A histidine on a strand of CsgC, a curli assembly protein from Pseudomonas, sat among the side chains of a nanobody, with a pair of the target's leucines and an arginine nearby. Variants of that nanobody were ranked in turn against the best design so far, the baseline. Every structure and binding outcome here came from computation, with nothing measured.

The target sequence: MIDVSQLSLSIDAQRHGEAVLIRPQLQSPTPLTLQYRMTVRQSSASGTSSINQSGDLQSGAAGSLVTLSMPSGASCQVHLQVFQDDKLLKEADSDCE

The starting nanobody: QVQLQESGGGLVQAGGSLRLSCTTSGRLSDNYILSWFRQAPGEEREFVGAIILEVDETYYADSVKGRFTISRDNAKNTFYLQMNSLKTEDTAVYYCAAVDIETVLNSKEDYYWGQGTQVTVSS

This is the structural model for those sequences.
């Protein structure tokens, strides 16, 4: 039985030049793997776009790196959700700044 | 410690091509980003492009997309900037740089830099 209050879910997101690097992170006192869904929404003068990534996220390990082009003047928002048996357990939000 | 050395700069006419090389002091692990920056006199250093080794993807500034290409030769510990269709606005000192992805994700600026190579584009 998972105690959600002991899960730590976070998003590392940082710009490097005209790229943004994004990595989901999960911490737990007991090793576990949860399904995750991550949505990256980018806004710029020309409009909005989104990227959706899903898979498994293992506690204590770095998640898969997501990269995207991020021209000057654009912004982005990241939403991260983790699930067990299709039930949402926890979510987190970050911007790319 | 990572050491970087650029070469290949010089004088070229507008519309021409030039290839810059950056040799690293050893094989860099896949957790590095290898980048090119440039700086014209009196201006801030500007991002040109990068290869993110973990995902083997390249990214470019809008001003150089379609004209510049980054590639690498792992056997020679070298990565390149192929510059085509050069414009006078491309005149600058070009720097190669290396940084660990975790340094970037932790908002740190512990980059390794080369000494720079001059590129001059004449009309």
């Amino acid at each position: 039985m998972i105690d959600v209050s002991q899960l730590s879910l976070s998003i590392d997101a940082q710009r490097h030049g005209e790229a943004v690097l994004i990595r989901p992170q999960l911490q737990s006192p007991t090793p576990l793997t949860l399904q995750y869904r991550m949505t990256v929404r980018q806004s710029s003068a020309s409009g909005t776009s989104s990227i959706n990534q899903s898979g498994d996220l293992q506690s204590g390990a770095a998640g898969s790196l997501v990269t995207l082009s991020m021209p000057s003047g654009a912004s982005c928002q990241v939403h991260l959700q983790v699930f067990q048996d299709d039930k949402l357990l926890k979510e987190a939000d970050s911007d790319c700044e | 410690q990572v050491q970087l050395q650029e070469s290949g700069g010089g004088l070229v006419q507008a519309g021409g091509s030039l290839r810059l090389s950056c040799t690293t002091s050893g094989r860099l692990s896949d957790n590095y980003i290898l980048s090119w920056f440039r700086q014209a006199p009196g201006e801030e250093r500007e991002f040109v492009g990068a290869i993110i080794l973990e995902v083997d993807e390249t990214y470019y500034a809008d001003s150089v997309k379609g004209r510049f290409t980054i590639s690498r030769d792992n056997a020679k510990n070298t990565f390149y900037l192929q510059m085509n269709s050069l414009k006078t606005e491309d005149t600058a000192v070009y720097y190669c740089a290396a940084v660990d992805i975790e340094t970037v994700l932790n908002s740190k600026e512990d980059y390794y830099w080369g000494q720079g190579t001059q590129v001059t584009v004449s009309s």

Numbering runs sequentially along each chain, not by an antibody scheme, and all mutations were in the nanobody.

Ser107, in CDR3, hydrogen-bonded to the target's Gln14. When p.Ser107Ala was introduced, predicted binding improved, and this variant became the baseline. Alanine only grazed Gln14, so the contacts did not explain the gain.

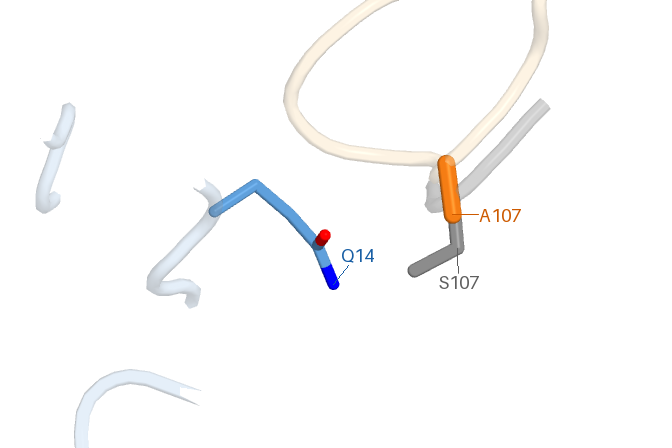
The p.Ser107Ala site with target Gln14, showing the old side chain in gray, the new one in orange and the target in blue. Throughout, dashed lines are the polar contacts of just the one model drawn; only those that persist from model to model count as bonds in the text.

Next came p.Glu54Pro with p.Leu105Val. Glu54, in CDR2, formed a salt bridge with target Arg23 and leaned on Leu65, while Leu105, in CDR3, lay against target Asp12, Leu21 and Arg23. The thing to know about this pair is that it greatly weakened the predicted interaction. No reliable binding pose emerged, so any role for the missing charge or shorter side chain remained a guess.

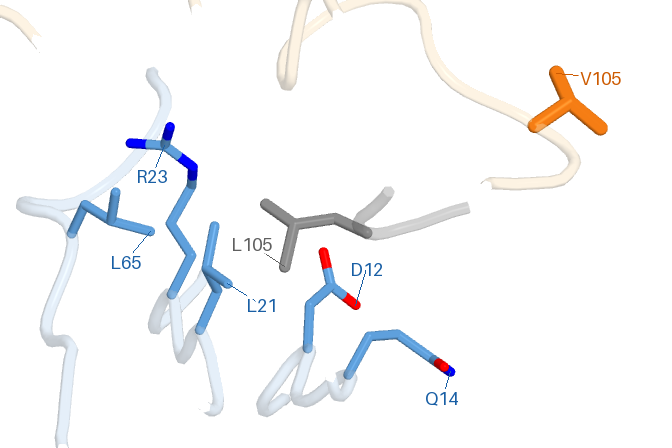
The p.Leu105Val mutation, laid onto the baseline's pose, with target Asp12, Leu21 and Arg23.

Another variant combined p.Glu57Ala in CDR2 with p.Glu109Arg in CDR3. Glu57 hydrogen-bonded to target Thr67, and Glu109 had no lasting partner. In predicted binding, the variant outperformed the baseline and replaced it. Ala57 just brushed Thr67, and Arg109 made no consistent contact. Shedding negative charge may have helped near the target's acidic residues.

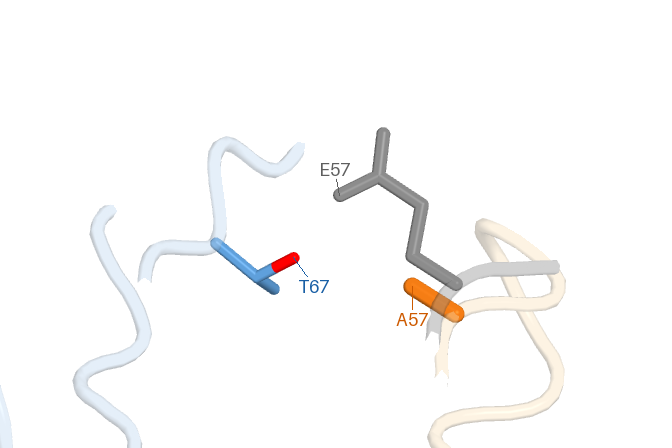
The p.Glu57Ala mutation beside target Thr67.

The mutations p.Glu102Gln and p.Thr103Ser altered neighbors in CDR3. Glu102 formed a salt bridge with target Arg23 but also sat near the like-charged Asp12; Thr103 had no regular contact. Swapped into the baseline, the pair boosted modelled binding and was kept. Gln102 lightly touched target Asp12, Arg23 and Gln25, while Ser103 stayed free. The nanobody's Arg109 now hydrogen-bonded to target Gln14 and the Arg15 backbone. Those bonds and the relief of repulsion plausibly outweighed the lost bridge.

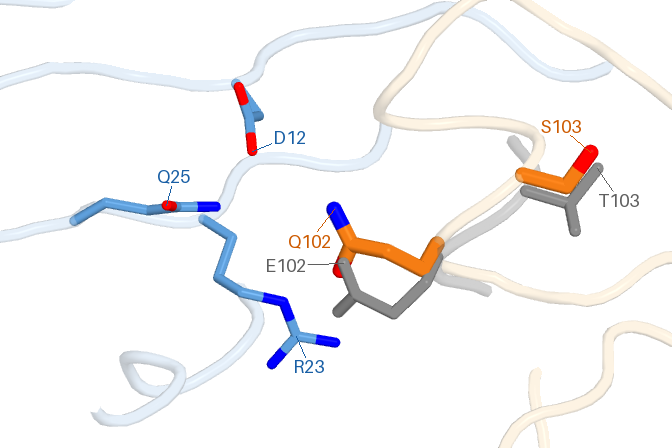
The p.Glu102Gln and p.Thr103Ser mutations with target Asp12, Arg23 and Gln25.

In CDR2, p.Val55Leu lengthened a side chain nestled against target Leu65 and Thr67. Due to this mutation, the predicted interaction was badly undermined. Leu55 kept only Leu65, and the nanobody's Tyr59 left target Thr67 for His16. The larger residue probably did not fit the original arrangement.

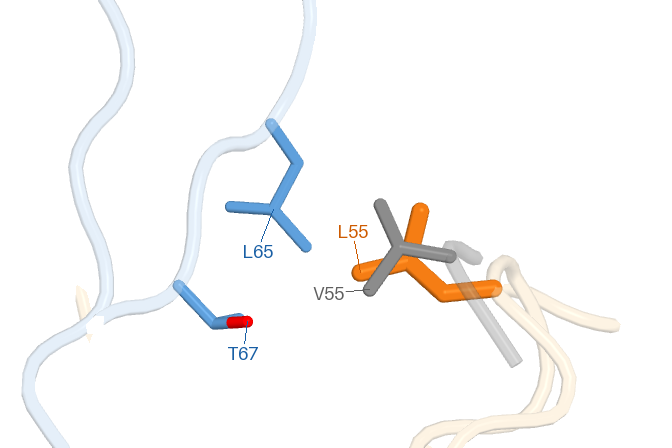
The p.Val55Leu mutation with target Leu65 and Thr67.

The same valine changed in p.Val55Thr, joined by p.Arg109Gln at the arginine bonded to target Gln14 and Arg15. The combination was strongly unfavorable for computed binding. Thr55 scarcely reached target Leu65, Gln109 held nothing, and the nanobody's Ser35 lost its bond to target His16. Either added polarity at 55 or shorter reach at 109 could have been responsible.

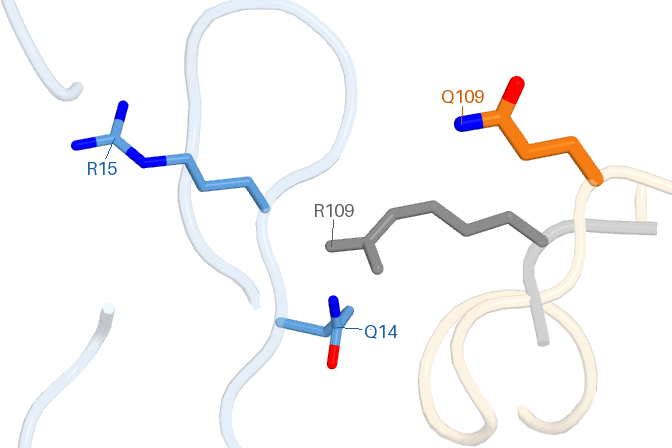
The p.Arg109Gln mutation with target Gln14 and Arg15.

The CDR2 pair p.Ile52Leu and p.Glu54Thr replaced an isoleucine resting on target Leu21 and Thr67 and the glutamate paired with target Arg23. When both were introduced, predicted binding declined steeply. Leu52 kept the same partners, but Thr54 had none, and the nanobody's Ile33 slipped off target Leu21. The lost salt bridge was a likely contributor.

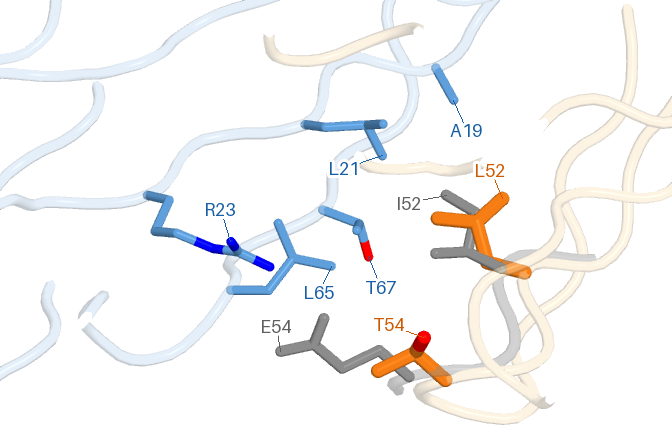
The p.Ile52Leu and p.Glu54Thr mutations with target Leu21, Arg23, Leu65 and Thr67.

With p.Ile52Pro and p.Ile101Leu, that isoleucine changed alongside one in CDR3 that covered target Leu21 and Leu65. The main point is that the pair severely weakened the modelled interaction. Both new residues settled on Leu65 and left Leu21, suggesting that the hydrophobic center had been rearranged.

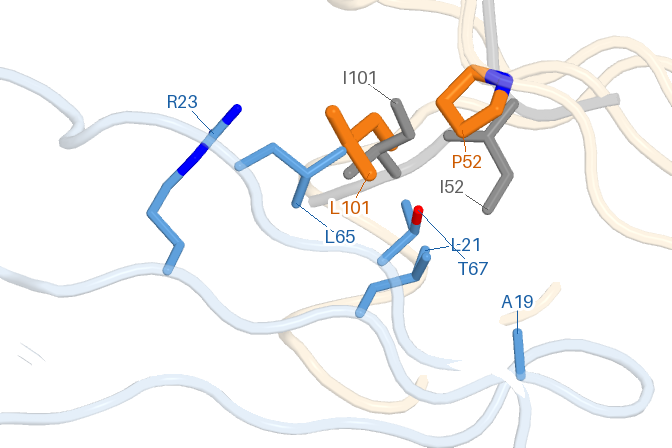
The p.Ile52Pro and p.Ile101Leu mutations with target Leu21, Leu65 and Thr67.

Then p.Ala50His enlarged a CDR2 residue that skimmed target His16, while p.Leu105Ile reshaped the leucine over target Asp12, Leu21 and Arg23. This variant's predicted binding fell far short of the baseline's. His50 pressed against His16, but the nanobody's Ser35 lost its bond there, and Ile105 let go of Leu21. Crowding and altered branching may both have hurt.

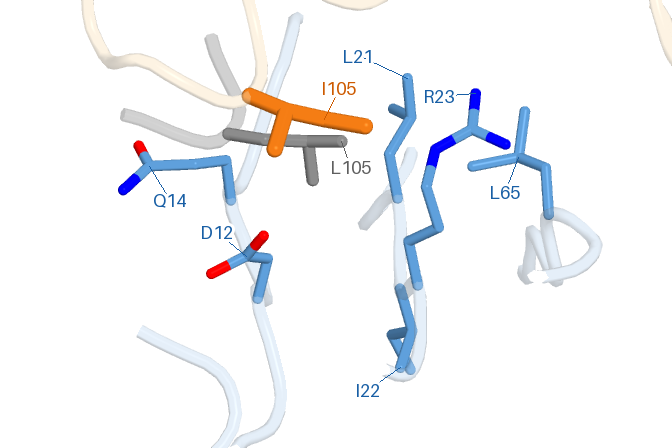
The p.Leu105Ile mutation with target Asp12, Leu21 and Arg23.

The mutations p.Ala50Thr and p.Ala57Gln replaced alanines in faint contact with target His16 and Thr67, respectively. Swapped in, they made little difference to predicted binding, and the baseline stood. Thr50 lay against His16 and hydrogen-bonded to it, while Gln57 still only brushed Thr67. Both apparently fitted without a net benefit.

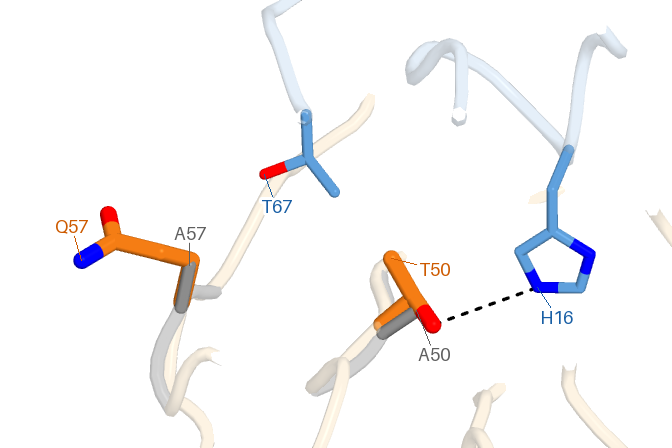
The p.Ala50Thr and p.Ala57Gln mutations with target His16 and Thr67.

On its own, p.Arg109His exchanged the arginine that bonded to target Gln14 and the Arg15 backbone. As a result, the computed interaction was undermined. His109 made no lasting contact, probably because it could not reach as far.

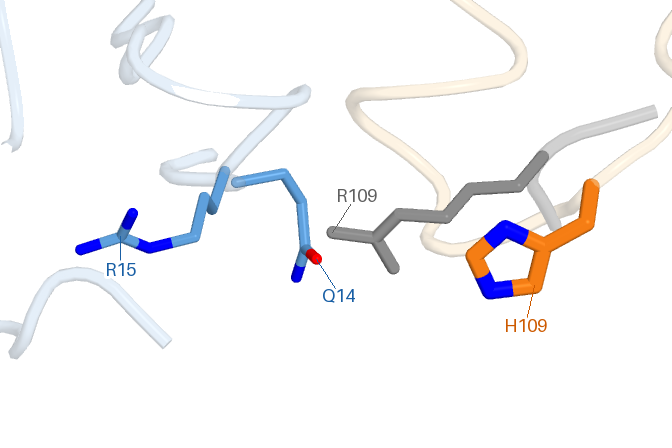
The p.Arg109His mutation with target Gln14 and Arg15.

Another variant paired p.Ser35Val with p.Val104Ala. Ser35, in CDR1, hydrogen-bonded to target His16, and Val104, in CDR3, grazed target Gln14, Arg15 and His16. The pair was highly unfavorable for predicted binding. Ala104 gained packing and a backbone bond to His16, but Val35 lost contact and the nanobody's Tyr111 stopped resting on that ring. Valine's lack of a hydroxyl offered one explanation.

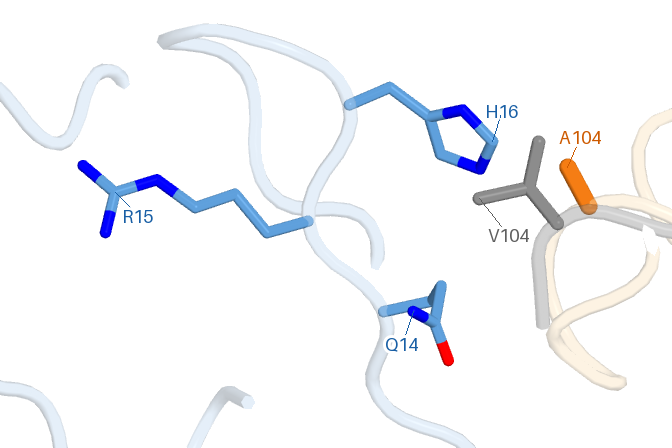
The p.Val104Ala mutation with target Gln14, Arg15 and His16.

The mutations p.Glu54Asp and p.Leu105Phe shortened the acid bridging to target Arg23 and enlarged the leucine lying against that arginine. When they entered the baseline, modelled binding dropped sharply. Asp54 made no salt bridge. Phe105 spread onto target Ala13, Gln14 and Leu65, yet the nanobody's Ile33, Ser35 and Val55 lost their respective holds on target Leu21, His16 and Leu65. The wider contact seemingly came at the expense of overall fit.

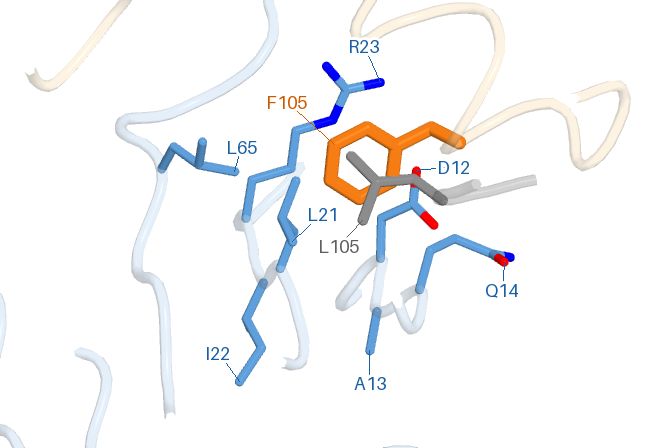
The p.Leu105Phe mutation with target Asp12, Gln14, Leu21, Arg23 and Leu65.

With p.Arg109Leu, a hydrophobic residue replaced the hydrogen-bonding partner of target Gln14 and Arg15. What mattered was that it greatly weakened the predicted interaction. Leu109 merely brushed target His16, and the same Ile33, Ser35 and Val55 contacts vanished. That wider disturbance might explain why leucine cost more than histidine.

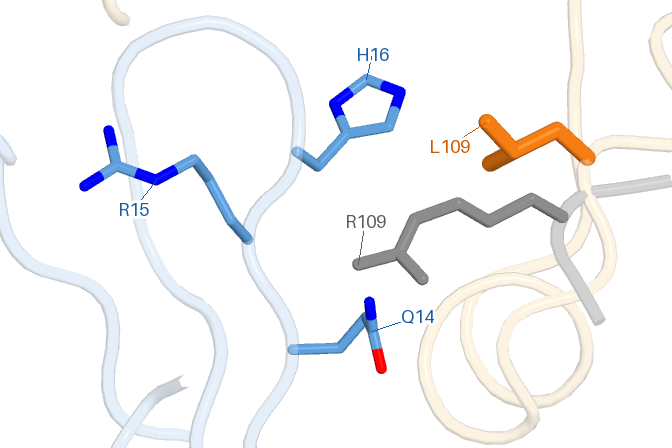
The p.Arg109Leu mutation with target Gln14, Arg15 and His16.

That arginine changed again in p.Arg109Tyr, together with p.Glu54Leu at the salt bridge to target Arg23. The variant underperformed the baseline in predicted binding by a wide margin. Tyr109 preserved the bonds to target Gln14 and Arg15, and Leu54 still touched target Leu65, but the bridge went, along with those Ile33, Ser35 and Val55 contacts. This pointed toward position 54, though neither mutation was tested alone.

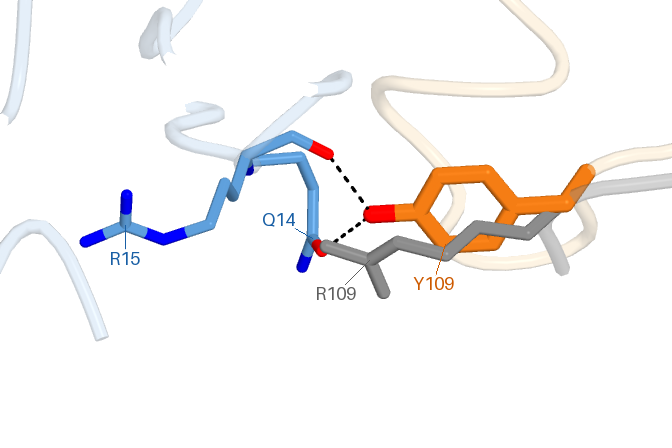
The p.Arg109Tyr mutation with target Gln14 and Arg15.

The framework mutation p.Tyr59His came with p.Val104Leu. Tyr59 lay across target Ala19, Thr67, Leu68 and Ser69, hydrogen-bonding to Thr67 and the nearby backbone, while Val104 skimmed target Gln14 through His16. Swapped in, the pair left computed binding about the same and was not kept. His59 bonded to Thr67 and Ser69, and Leu104 rested on His16, perhaps offsetting the lost backbone bonds.

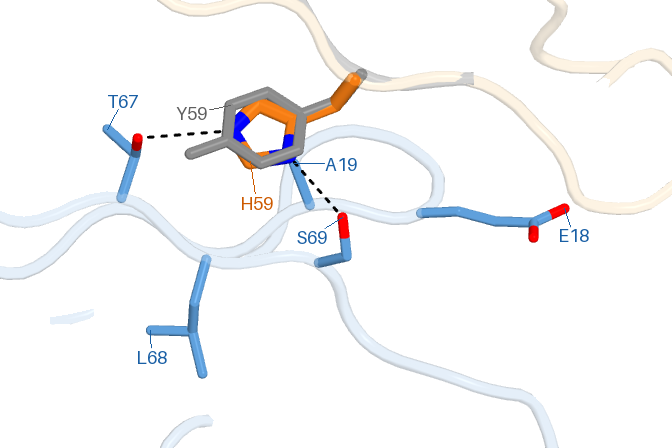
The p.Tyr59His mutation with target Ala19, Thr67, Leu68 and Ser69.

The best design carried p.Glu57Ala, p.Glu102Gln, p.Thr103Ser, p.Ser107Ala and p.Glu109Arg. It had a confidently modelled interface and ranked far above the start in predicted binding.

Its sequence: QVQLQESGGGLVQAGGSLRLSCTTSGRLSDNYILSWFRQAPGEEREFVGAIILEVDATYYADSVKGRFTISRDNAKNTFYLQMNSLKTEDTAVYYCAAVDIQSVLNAKRDYYWGQGTQVTVSS

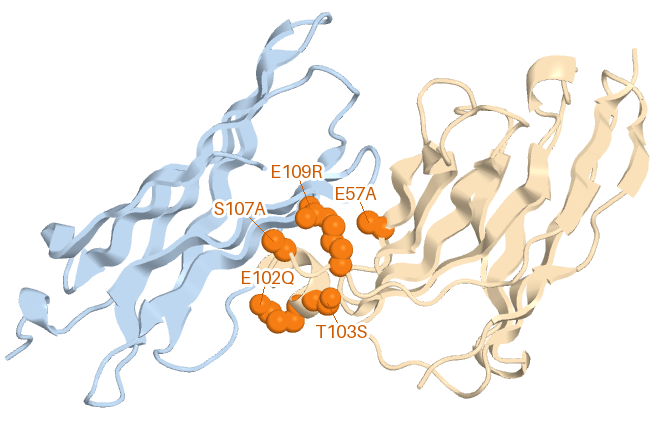
The whole final complex, with CsgC in pale blue, the nanobody in pale orange and side chains that differ from the start as orange spheres.

The predictions favored a closely fitted hydrophobic center, with the nanobody's Ile33, Ile52, Val55, Ile101 and Leu105 covering target Leu21 and Leu65. Around it, they favored Glu54 reaching target Arg23, Ser35 and Tyr111 hydrogen-bonding to target His16, a hydrogen-bonding ring at 59 along the target's Thr67 strand, and Arg109 reaching target Gln14 and Arg15. Uncharged residues suited nanobody positions 57 and 102, and alanine sufficed at 107.

The clearest things to avoid were leucine at 55 and histidine or leucine at 109, each tested alone. Changes at 35, 52, 54, 101 and 105 also fared poorly, though only ever in pairs. Against this target, the models generally favored preserving the central fit over adding contacts around it.